The target was sporulation protein YabP from Eubacteriales, and the binder was an antibody Fv, a heavy-chain variable domain paired with a light-chain one. Every structure here was predicted and every verdict on binding was read from those predictions; nothing was tested at the bench. Residues were numbered straight along each chain.

Target sequence: MPQDKLNQMISHHLILQNREKLSVSGVEDVENFDDREIVIVTSHGKLTVTGSGLHMGRLSLDEGELAIEGIVDTLEYSADHDRRGFLSRLFG
Starting design: VH: QVHLVQSGSELKKPGASVKVSCKASGYAFRFMQIKWVRQAPGQGLEWMGWIFARNGKPAYAQGFTGRFVFSLDTSVDTAFLEISSLKTEDTGIYYCATKEITPLSPGEFEFDDGKVWGRGTLVTVSS VL: QSVLTQPPSASGTPGQSVNISCSGSSSNIGRNSVYWYQQLPGTAPKLLIYRNDERPSGVPDRFSGSKSDTSASLAISGLRSEDEADYYCATYDNDTREDLFGGGTKLTVL

This is the structural model for those sequences.
């Protein structure tokens, strides 16, 4: 495979500071959020963030960036990330 | 600025149904979590539950899992509370509320913990 | 059963300070941010304090919040007659997975 096709994927990073601030890049959409759970569609899969007192700060859809604050308990990528689930999540 | 505009007062008889609307104006309706709050006459505030606009999935507080239904019409950025089989004890003011969303630039939003409240809808149930 | 406990009433005279307490548990106040709402007669609740001690724009600094362990407090200094209202604390409870309001405190300014 040409290296440039792999490099065309939007990079995706998580930066978690003190389990209280989470910066997410490669954000394509937010499917759900409340004080306990935030579900994020990223360039590298669906990410579920769980915790306490969670809230979104800044969201930039153009830059694909999301700031989350609150106590983070878990970070989980979907185990069922396949074409069926991915396509159904594209509906807004 | 997000604003929530609620439908007008309702006078109903026991056994009827009522549908309260909560129209959002502003930005990013699909990111809103619309919470519903009841206040009976002379009583405190009581969370009823919420609905997330992105997927229309409701969550109901204990005690509100029966006759109360949250729904959406995303074509007009509106949330609804429907109460069926009305009882006199359903009399009260029903509020909708959500988090403040501030647009910074096209496609960029800031969410903060500031709550935005509708002015409330008085529902009176009497024979 | 998770409960946020507030005194049902509080009072003071103009110029005094008053504290309104909110007692909870490790599953709610102990883990989550506390919010305070002011409700003037006949109006919707208004956010007064968020994230335990922060004020929205337009809320005067004579309103302050604090939290310690499983309790929170709203302090109002320099009481004015327009502060006569109902005050509610609110938070989230992780065990029941529900939002909570305190029972409310009716503040009278004498």
């Amino acid at each position: 495979m040409p290296q440039d096709k792999l490099n065309q994927m939007i990079s995706h990073h998580l930066i978690l500071q003190n389990r209280e601030k989470l910066s997410v890049s490669g954000v394509e959409d937010v499917e759900n959020f409340d004080d306990r759970e935030i579900v994020i569609v990223t360039s590298h899969g669906k990410l579920t963030v769980t915790g306490s007192g969670l809230h979104m700060g800044r969201l930039s859809l153009d830059e694909g960036e999301l700031a989350i604050e609150g106590i983070v308990d878990t970070l989980e990528y979907s185990a069922d990330h396949d074409r069926r689930g991915f396509l159904s999540r594209l509906f807004g | 600025q997000v604003h929530l505009v609620q439908s007008g007062s309702e006078l109903k008889k026991p056994g009827a149904s009522v549908k309260v609307s909560c129209k959002a104006s502003g930005y990013a309706f699909r990111f809103m979590q619309i919470k519903w709050v009841r206040q009976a006459p002379g009583q405190g505030l009581e969370w009823m539950g919420w609905i997330f606009a992105r997927n229309g999935k409701p969550a109901y507080a204990q005690g509100f899992t029966g006759r109360f239904v949250f729904s959406l019409d995303t074509s007009v950025d509106t949330a609804f509370l429907e109460i069926s089989s009305l009882k006199t004890e359903d009399t009260g003011i029903y509020y909708c509320a959500t988090k403040e969303i501030t647009p910074l630039s096209p496609g960029e939003f800031e969410f903060d913990d500031g709550k935005v409240w509708g002015r409330g809808t008085l529902v009176t149930v009497s024979s | 059963q998770s409960v946020l406990t507030q005194p049902p009433s509080a009072s003071g005279t103009p110029g005094q300070s008053v504290n309104i307490s909110c007692s909870g548990s490790s599953s709610n106040i102990g883990r989550n941010s506390v919010y305070w709402y002011q409700q003037l007669p006949g109006t919707a609740p208004k956010l007064l304090i968020y994230r335990n001690d922060e004020r929205p724009s337009g809320v005067p600094d004579r309103f302050s919040g604090s939290k310690s362990d499983t309790s929170a407090s709203l302090a109002i200094s320099g009481l004015r007659s327009e502060d006569e209202a109902d005050y509610y604390c609110a938070t989230y409870d992780n065990d029941t997975r529900e939002d909570l309001f305190g029972g409310g405190t009716k503040l009278t300014v004498l």

In the starting model, the heavy chain covered two neighboring stretches of the target. Its first two CDR loops sat over target residues Asp29 to Phe33, where heavy-chain Arg30 and Arg54 both formed salt bridges with Asp29. Its long CDR-H3 ran beside target residues Gly57 to Leu61, with backbone hydrogen bonds from heavy-chain Gly107, Phe109 and Phe111. The light chain held the edge: Arg31 paired with target Asp73, Arg51 with Glu69, and Tyr92 rested on Arg36. Each variant below carried one or two substitutions and was compared with the incumbent, the best design so far.

The first variant tried paired G107N with F109K, both in heavy-chain CDR-H3; binding to the target dropped, per the model, and the starting design remained the incumbent. Gly107 and Phe109 had made backbone hydrogen bonds with target Leu61 and Leu59. The variant's predicted pose was too uncertain to show what replaced them, so the pair could not be untangled.

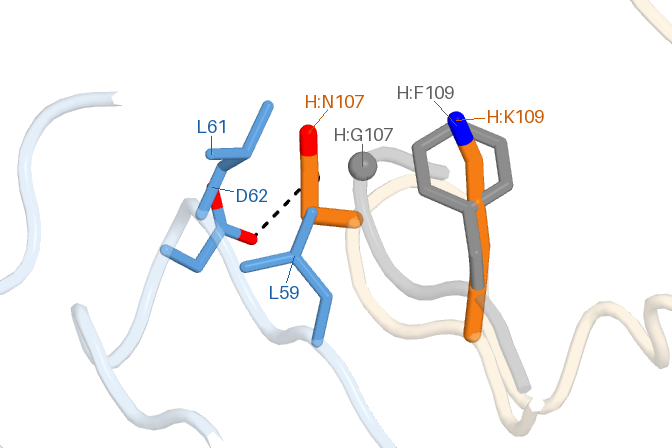
Heavy-chain G107N and F109K near target Leu59, Leu61 and Asp62, with old side chains in gray, new ones in orange and target residues in blue. In every panel, a dashed line is a polar contact in that particular model; the description keeps to bonds found in a majority of the models.

Next came Q33Y in heavy-chain CDR-H1 with F111S in CDR-H3. Our calculations indicated that the pair disfavored complex formation with the target, so the incumbent stood. Gln33 had only grazed target Phe33 and Asp34, whereas Phe111 had packed against Phe33, Met56 and Leu59. Serine is small and polar, so lost hydrophobic packing was a likely contributor, although the new pose was unreliable and Q33Y was not tested separately.

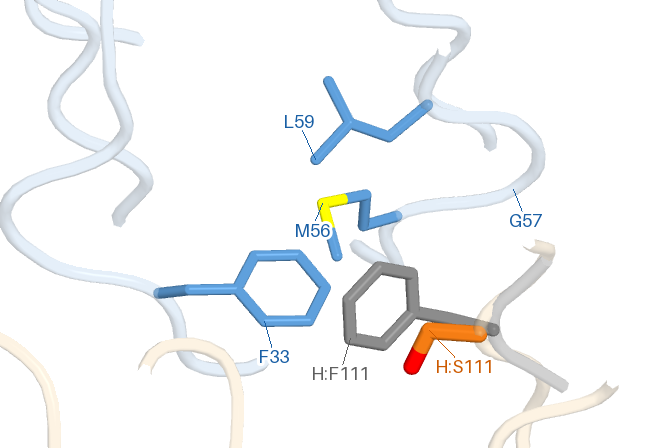
Heavy-chain F111S near target Phe33, Met56, Gly57 and Leu59.

Binding was then evaluated for heavy-chain F111H together with light-chain N32S, which was predicted to hurt binding; the incumbent was kept. Phe111 had filled the same greasy pocket, and light-chain Asn32 had hydrogen-bonded to the backbone of target Gly53. Histidine is more polar than phenylalanine and may have suited that pocket less well. Again the model settled on no dependable pose, and the two effects stayed mixed.

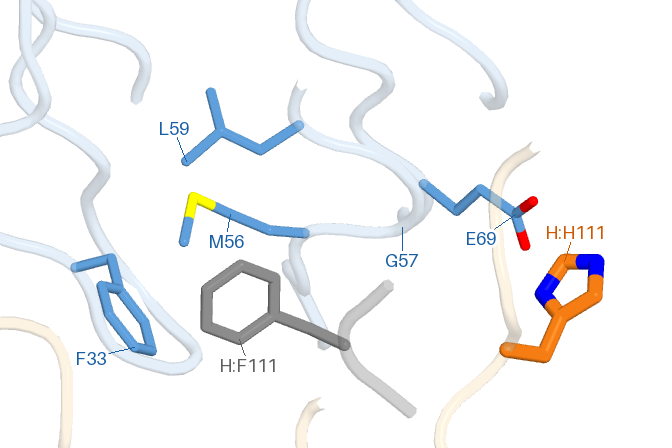
Heavy-chain F111H, laid onto the earlier design's pose, near target Phe33, Met56, Gly57, Leu59 and Glu69.

The fourth variant carried a single substitution, heavy-chain E108Y. Taken alone, it might well bind the target less tightly than the incumbent, by the model's estimate, and it was set aside. Glu108 had formed a salt bridge with target Arg58 and packed on Ser60. Tyrosine carries no negative charge to answer that arginine, which probably mattered, though the variant's own contacts could not be read with confidence.

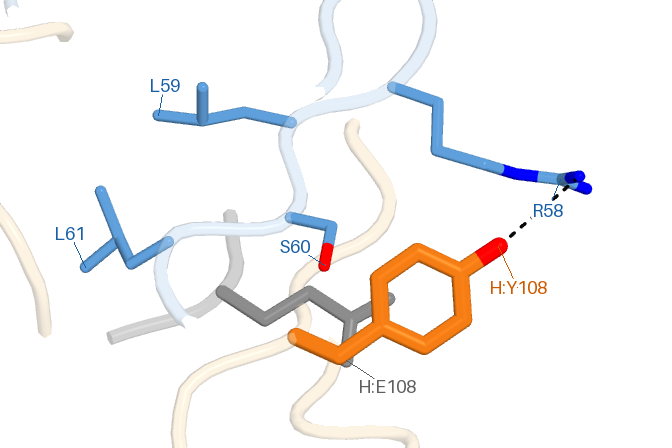
Heavy-chain E108Y near target Arg58, Leu59, Ser60 and Leu61.

Heavy-chain G107N was now tried without a partner, and binding to the target rose by a large margin, per the model. This variant became the incumbent. Asn107 kept the backbone hydrogen bond with target Leu61, packed on that leucine and added a hydrogen bond to Asp62. Glycine has no side chain to offer such contacts, so the gain plausibly came from them. The result also suggested that F109K had been the harmful half of the first pair.

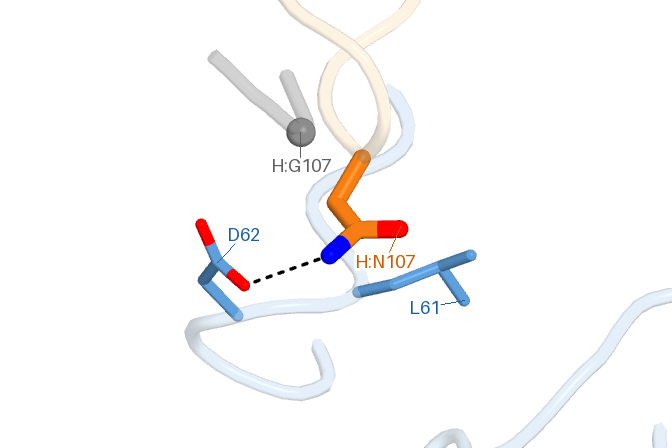
Heavy-chain G107N near target Leu61 and Asp62.

Heavy-chain R30F followed, in CDR-H1. Our calculations indicated that it disfavored complex formation with the target, and the incumbent was unchanged. In the incumbent's model Arg30 made only slight contact with target Leu61, and Phe30 made no steady contact at all. Losing a positive charge in the neighborhood of acidic Asp29 may have contributed, but the contacts alone did not account for the result.

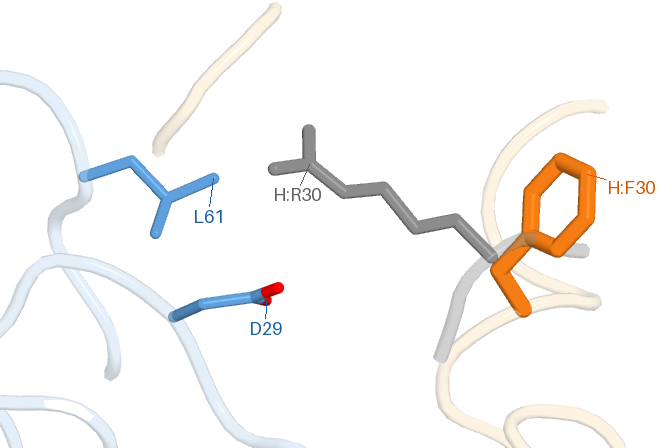
Heavy-chain R30F near target Asp29 and Leu61.

Binding was evaluated for the heavy-chain pair L104V and E108L, which was predicted to hurt binding, leaving the incumbent in place. Glu108 had held a salt bridge with target Arg58 and a hydrogen bond to Ser60. Leu108 still packed on both residues but could form neither polar link, a likely cost. Residue 104 had touched Arg58 only lightly before and lost steady contact as valine; its share was not isolated.

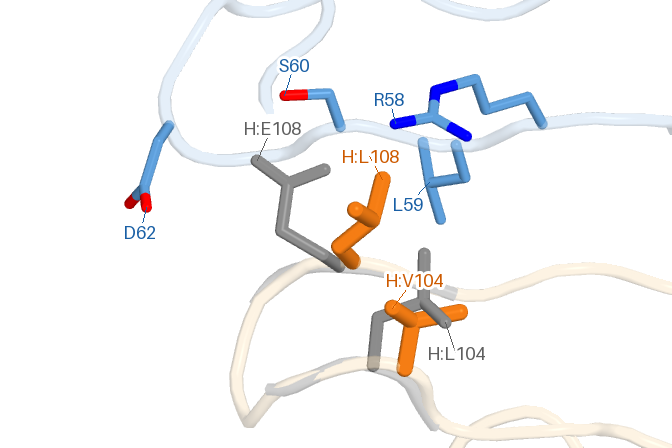
Heavy-chain L104V and E108L near target Arg58, Leu59, Ser60 and Asp62.

The next variant combined N107G with F109Y in heavy-chain CDR-H3. Taken as a pair, they might well bind the target far less tightly than the incumbent, according to the model, so Asn107 was retained. Gly107 kept its backbone hydrogen bond with target Leu61 but gave up the side-chain packing there and the hydrogen bond to Asp62. That loss was a reasonable partial explanation. Tyr109 kept the backbone hydrogen bond with Leu59, so its own effect remained open.

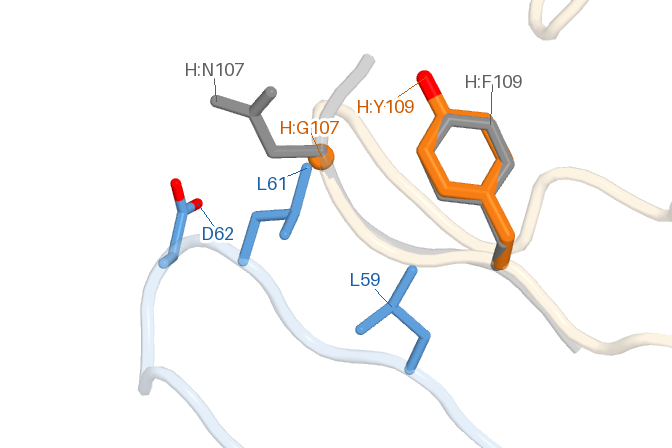
Heavy-chain N107G and F109Y near target Leu59, Leu61 and Asp62.

On the light chain, R97L was tried in CDR-L3; binding to the target held about steady, per the model, and the incumbent was not replaced. Arg97 had sat near target Arg36, two positive charges side by side, while Leu97 made no steady contact. Removing an unfavorable pairing without gaining a new contact would fit a neutral result.

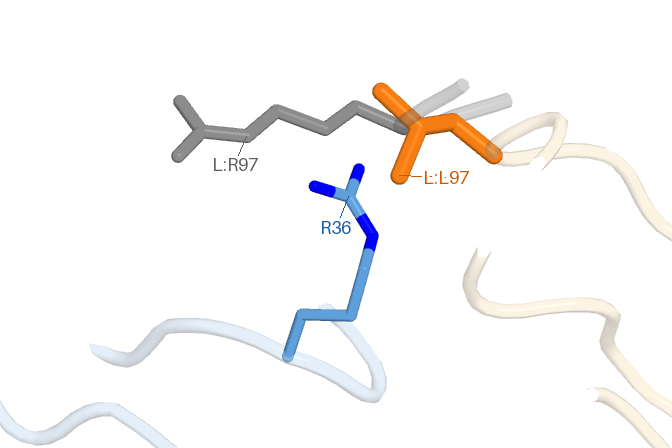
Light-chain R97L near target Arg36.

Heavy-chain F109L came next. Our calculations indicated that it disfavored complex formation with the target, and Phe109 stayed. The backbone hydrogen bond with target Leu59 was present before and after. The listed contacts therefore did not explain the predicted loss.

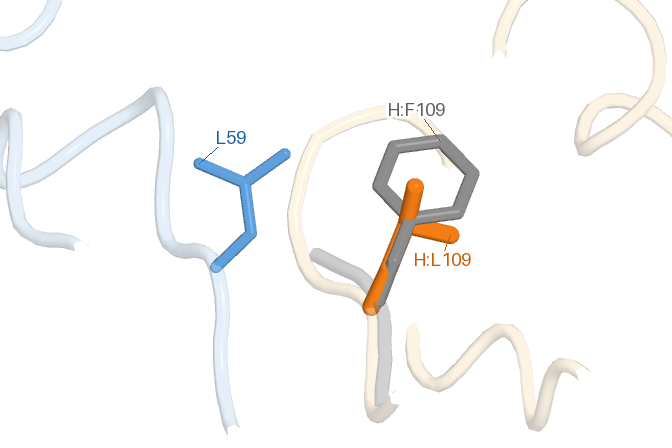
Heavy-chain F109L near target Leu59.

Binding was evaluated for F31W in heavy-chain CDR-H1 with D112R in CDR-H3, which was predicted to help binding; the pair was carried forward as the new incumbent. Phe31 had packed on target Leu59 and Leu61, and Trp31 reached Val30 as well. A larger aromatic surface against these hydrophobic residues was a plausible source of the gain. Residue 112 made no steady target contact in either form, yet the two substitutions were never separated, so the credit stayed shared.

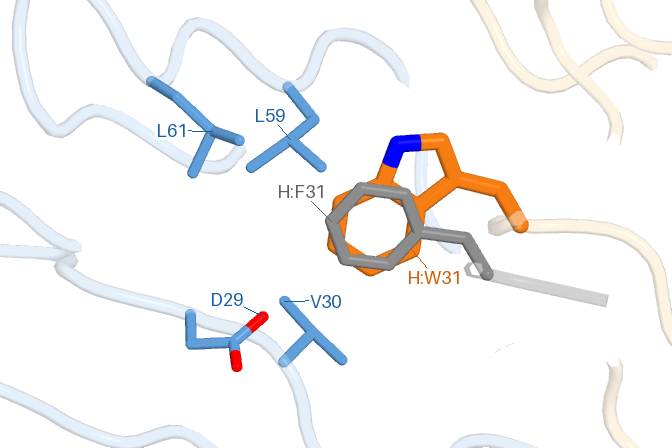
Heavy-chain F31W near target Asp29, Val30, Leu59 and Leu61.

The light-chain variant N32R was then modeled. Taken alone, it might well bind the target less tightly than the incumbent, as predicted, and Asn32 was kept. Asn32 had only brushed target Arg36. Arg32 gained a salt bridge with Asp35, but it also brought its positive charge close to Arg36. That repulsion may have outweighed the new attraction, a reminder that more contacts need not mean a better prediction.

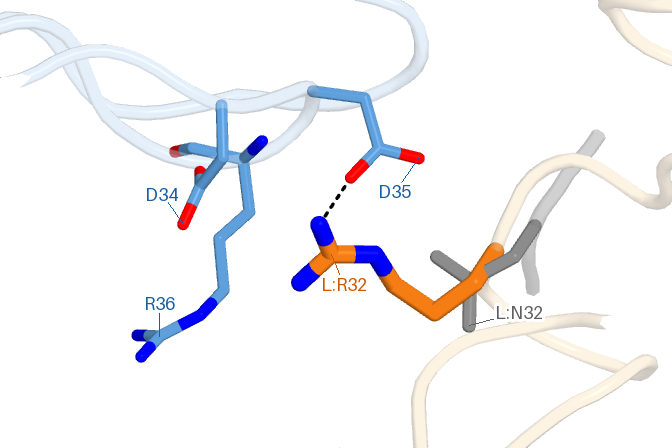
Light-chain N32R near target Asp34, Asp35 and Arg36.

Heavy-chain W31F and F109Y were tried together, and binding to the target dropped, per the model; the incumbent held. Phe31 still packed on target Val30, Leu59 and Leu61, and Tyr109 added packing on Leu59 to its backbone hydrogen bond. Heavy-chain Gln33, however, no longer packed on Phe33. The smaller aromatic at position 31 may have filled the site less fully, but the pair left that unproven.

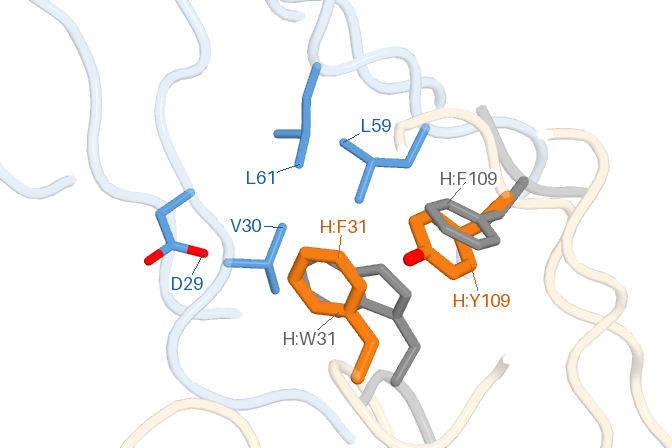
Heavy-chain W31F and F109Y near target Asp29, Val30, Leu59 and Leu61.

The following variant joined heavy-chain W31F to light-chain N32R. Our calculations indicated that the pair disfavored complex formation with the target, and neither substitution was adopted. Phe31 lost the packing on target Val30, while Arg32 again paired with Asp35 and crowded Arg36. Less aromatic surface and like charges offered plausible reasons, with no way to apportion them.

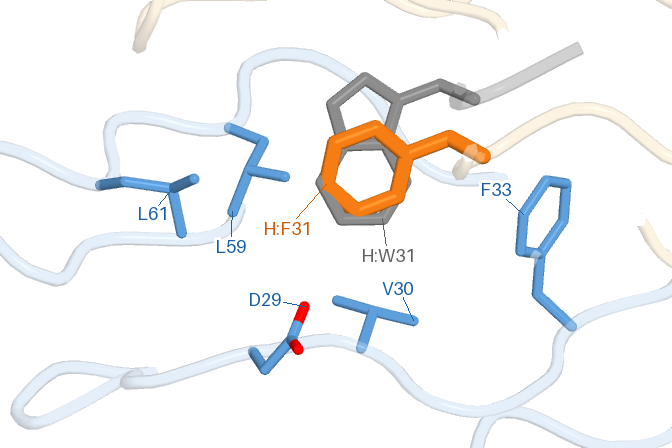
Heavy-chain W31F near target Asp29, Val30, Phe33, Leu59 and Leu61.

Heavy-chain F109Y was next evaluated by itself and was predicted to hurt binding, so the incumbent kept Phe109. The backbone hydrogen bond with target Leu59 survived once more. Tyrosine adds a polar hydroxyl, but nothing in the contacts at this position showed why that should be costly.

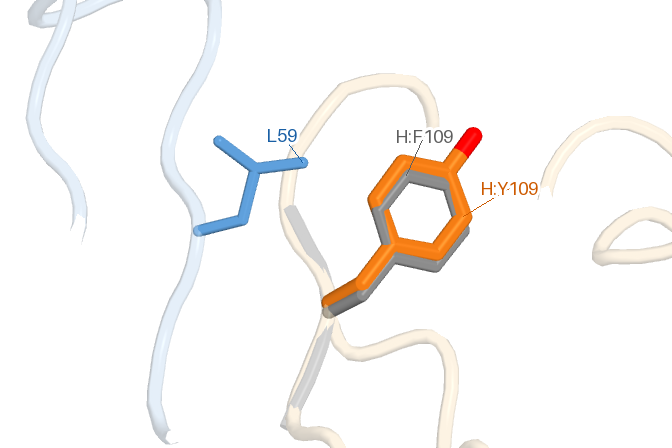
Heavy-chain F109Y near target Leu59.

The next variant paired E110V in heavy-chain CDR-H3 with S33E in light-chain CDR-L1. Taken together, they might well bind the target more tightly than the incumbent, by the model's prediction, and the variant took its place. Light-chain Ser33 had barely met target Gly53; Glu33 packed on His55 and hydrogen-bonded to it. A longer, polar side chain could plausibly make that reach. Heavy-chain Val110 made only light contact with Gly57 and Arg58, and its contribution was not isolated.

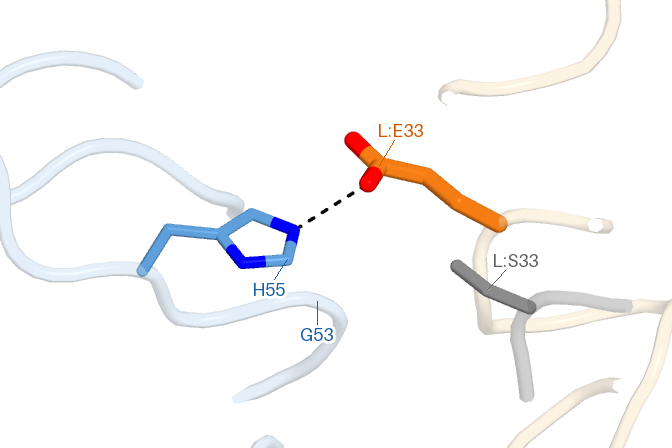
Light-chain S33E near target Gly53 and His55.

That last variant was the overall best. It carried heavy-chain F31W, G107N, E110V and D112R with light-chain S33E, and was predicted to bind far more tightly than the starting design.

Final design: VH: QVHLVQSGSELKKPGASVKVSCKASGYAFRWMQIKWVRQAPGQGLEWMGWIFARNGKPAYAQGFTGRFVFSLDTSVDTAFLEISSLKTEDTGIYYCATKEITPLSPNEFVFRDGKVWGRGTLVTVSS VL: QSVLTQPPSASGTPGQSVNISCSGSSSNIGRNEVYWYQQLPGTAPKLLIYRNDERPSGVPDRFSGSKSDTSASLAISGLRSEDEADYYCATYDNDTREDLFGGGTKLTVL

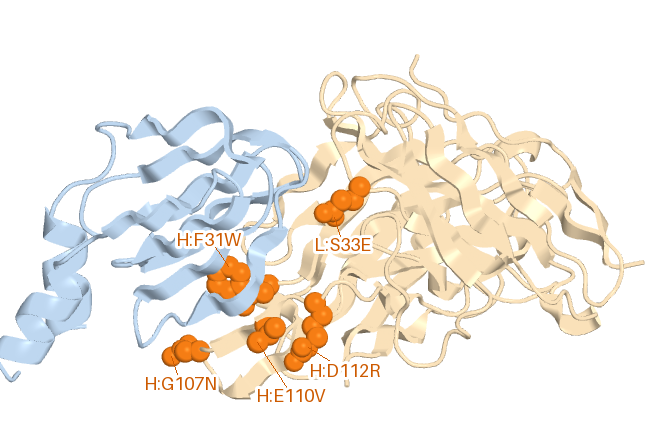
The whole final complex, with the target in pale blue, the binder in pale orange and the side chains that differ from the start as orange spheres.

Taken together, the predictions favored a binder whose heavy-chain CDR-H3 lined up with target residues Gly57 to Leu61. Position 107 had the clearest lesson: asparagine kept the backbone hydrogen bond and added side-chain contacts with Leu61 and Asp62. Position 108 called for an acid opposite Arg58; tyrosine did worse, as did leucine alongside L104V. Position 109 favored phenylalanine over leucine and tyrosine, and lysine also looked poor, for reasons the contacts did not reveal. Position 111 appeared to want a large hydrophobic side chain against Phe33, Met56 and Leu59, although its polar replacements were only tested in pairs.

In CDR-H1, a broad aromatic at position 31 suited Val30, Leu59 and Leu61. Tryptophan was favored over phenylalanine, but only in combinations. Arginine was the better choice at position 30, and Arg54 in CDR-H2 kept its salt bridge with Asp29 in the final model.

On the light chain, Arg31 and Arg51 answered target Asp73 and Glu69, while Glu33 offered a promising partner for His55, with its benefit still tied to E110V. Extra positive charge at position 32, close to Arg36, was best avoided. Position 97 tolerated leucine when tested, though in the final model Arg97 formed salt bridges with Asp34 and Glu37, so that tolerance would need rechecking.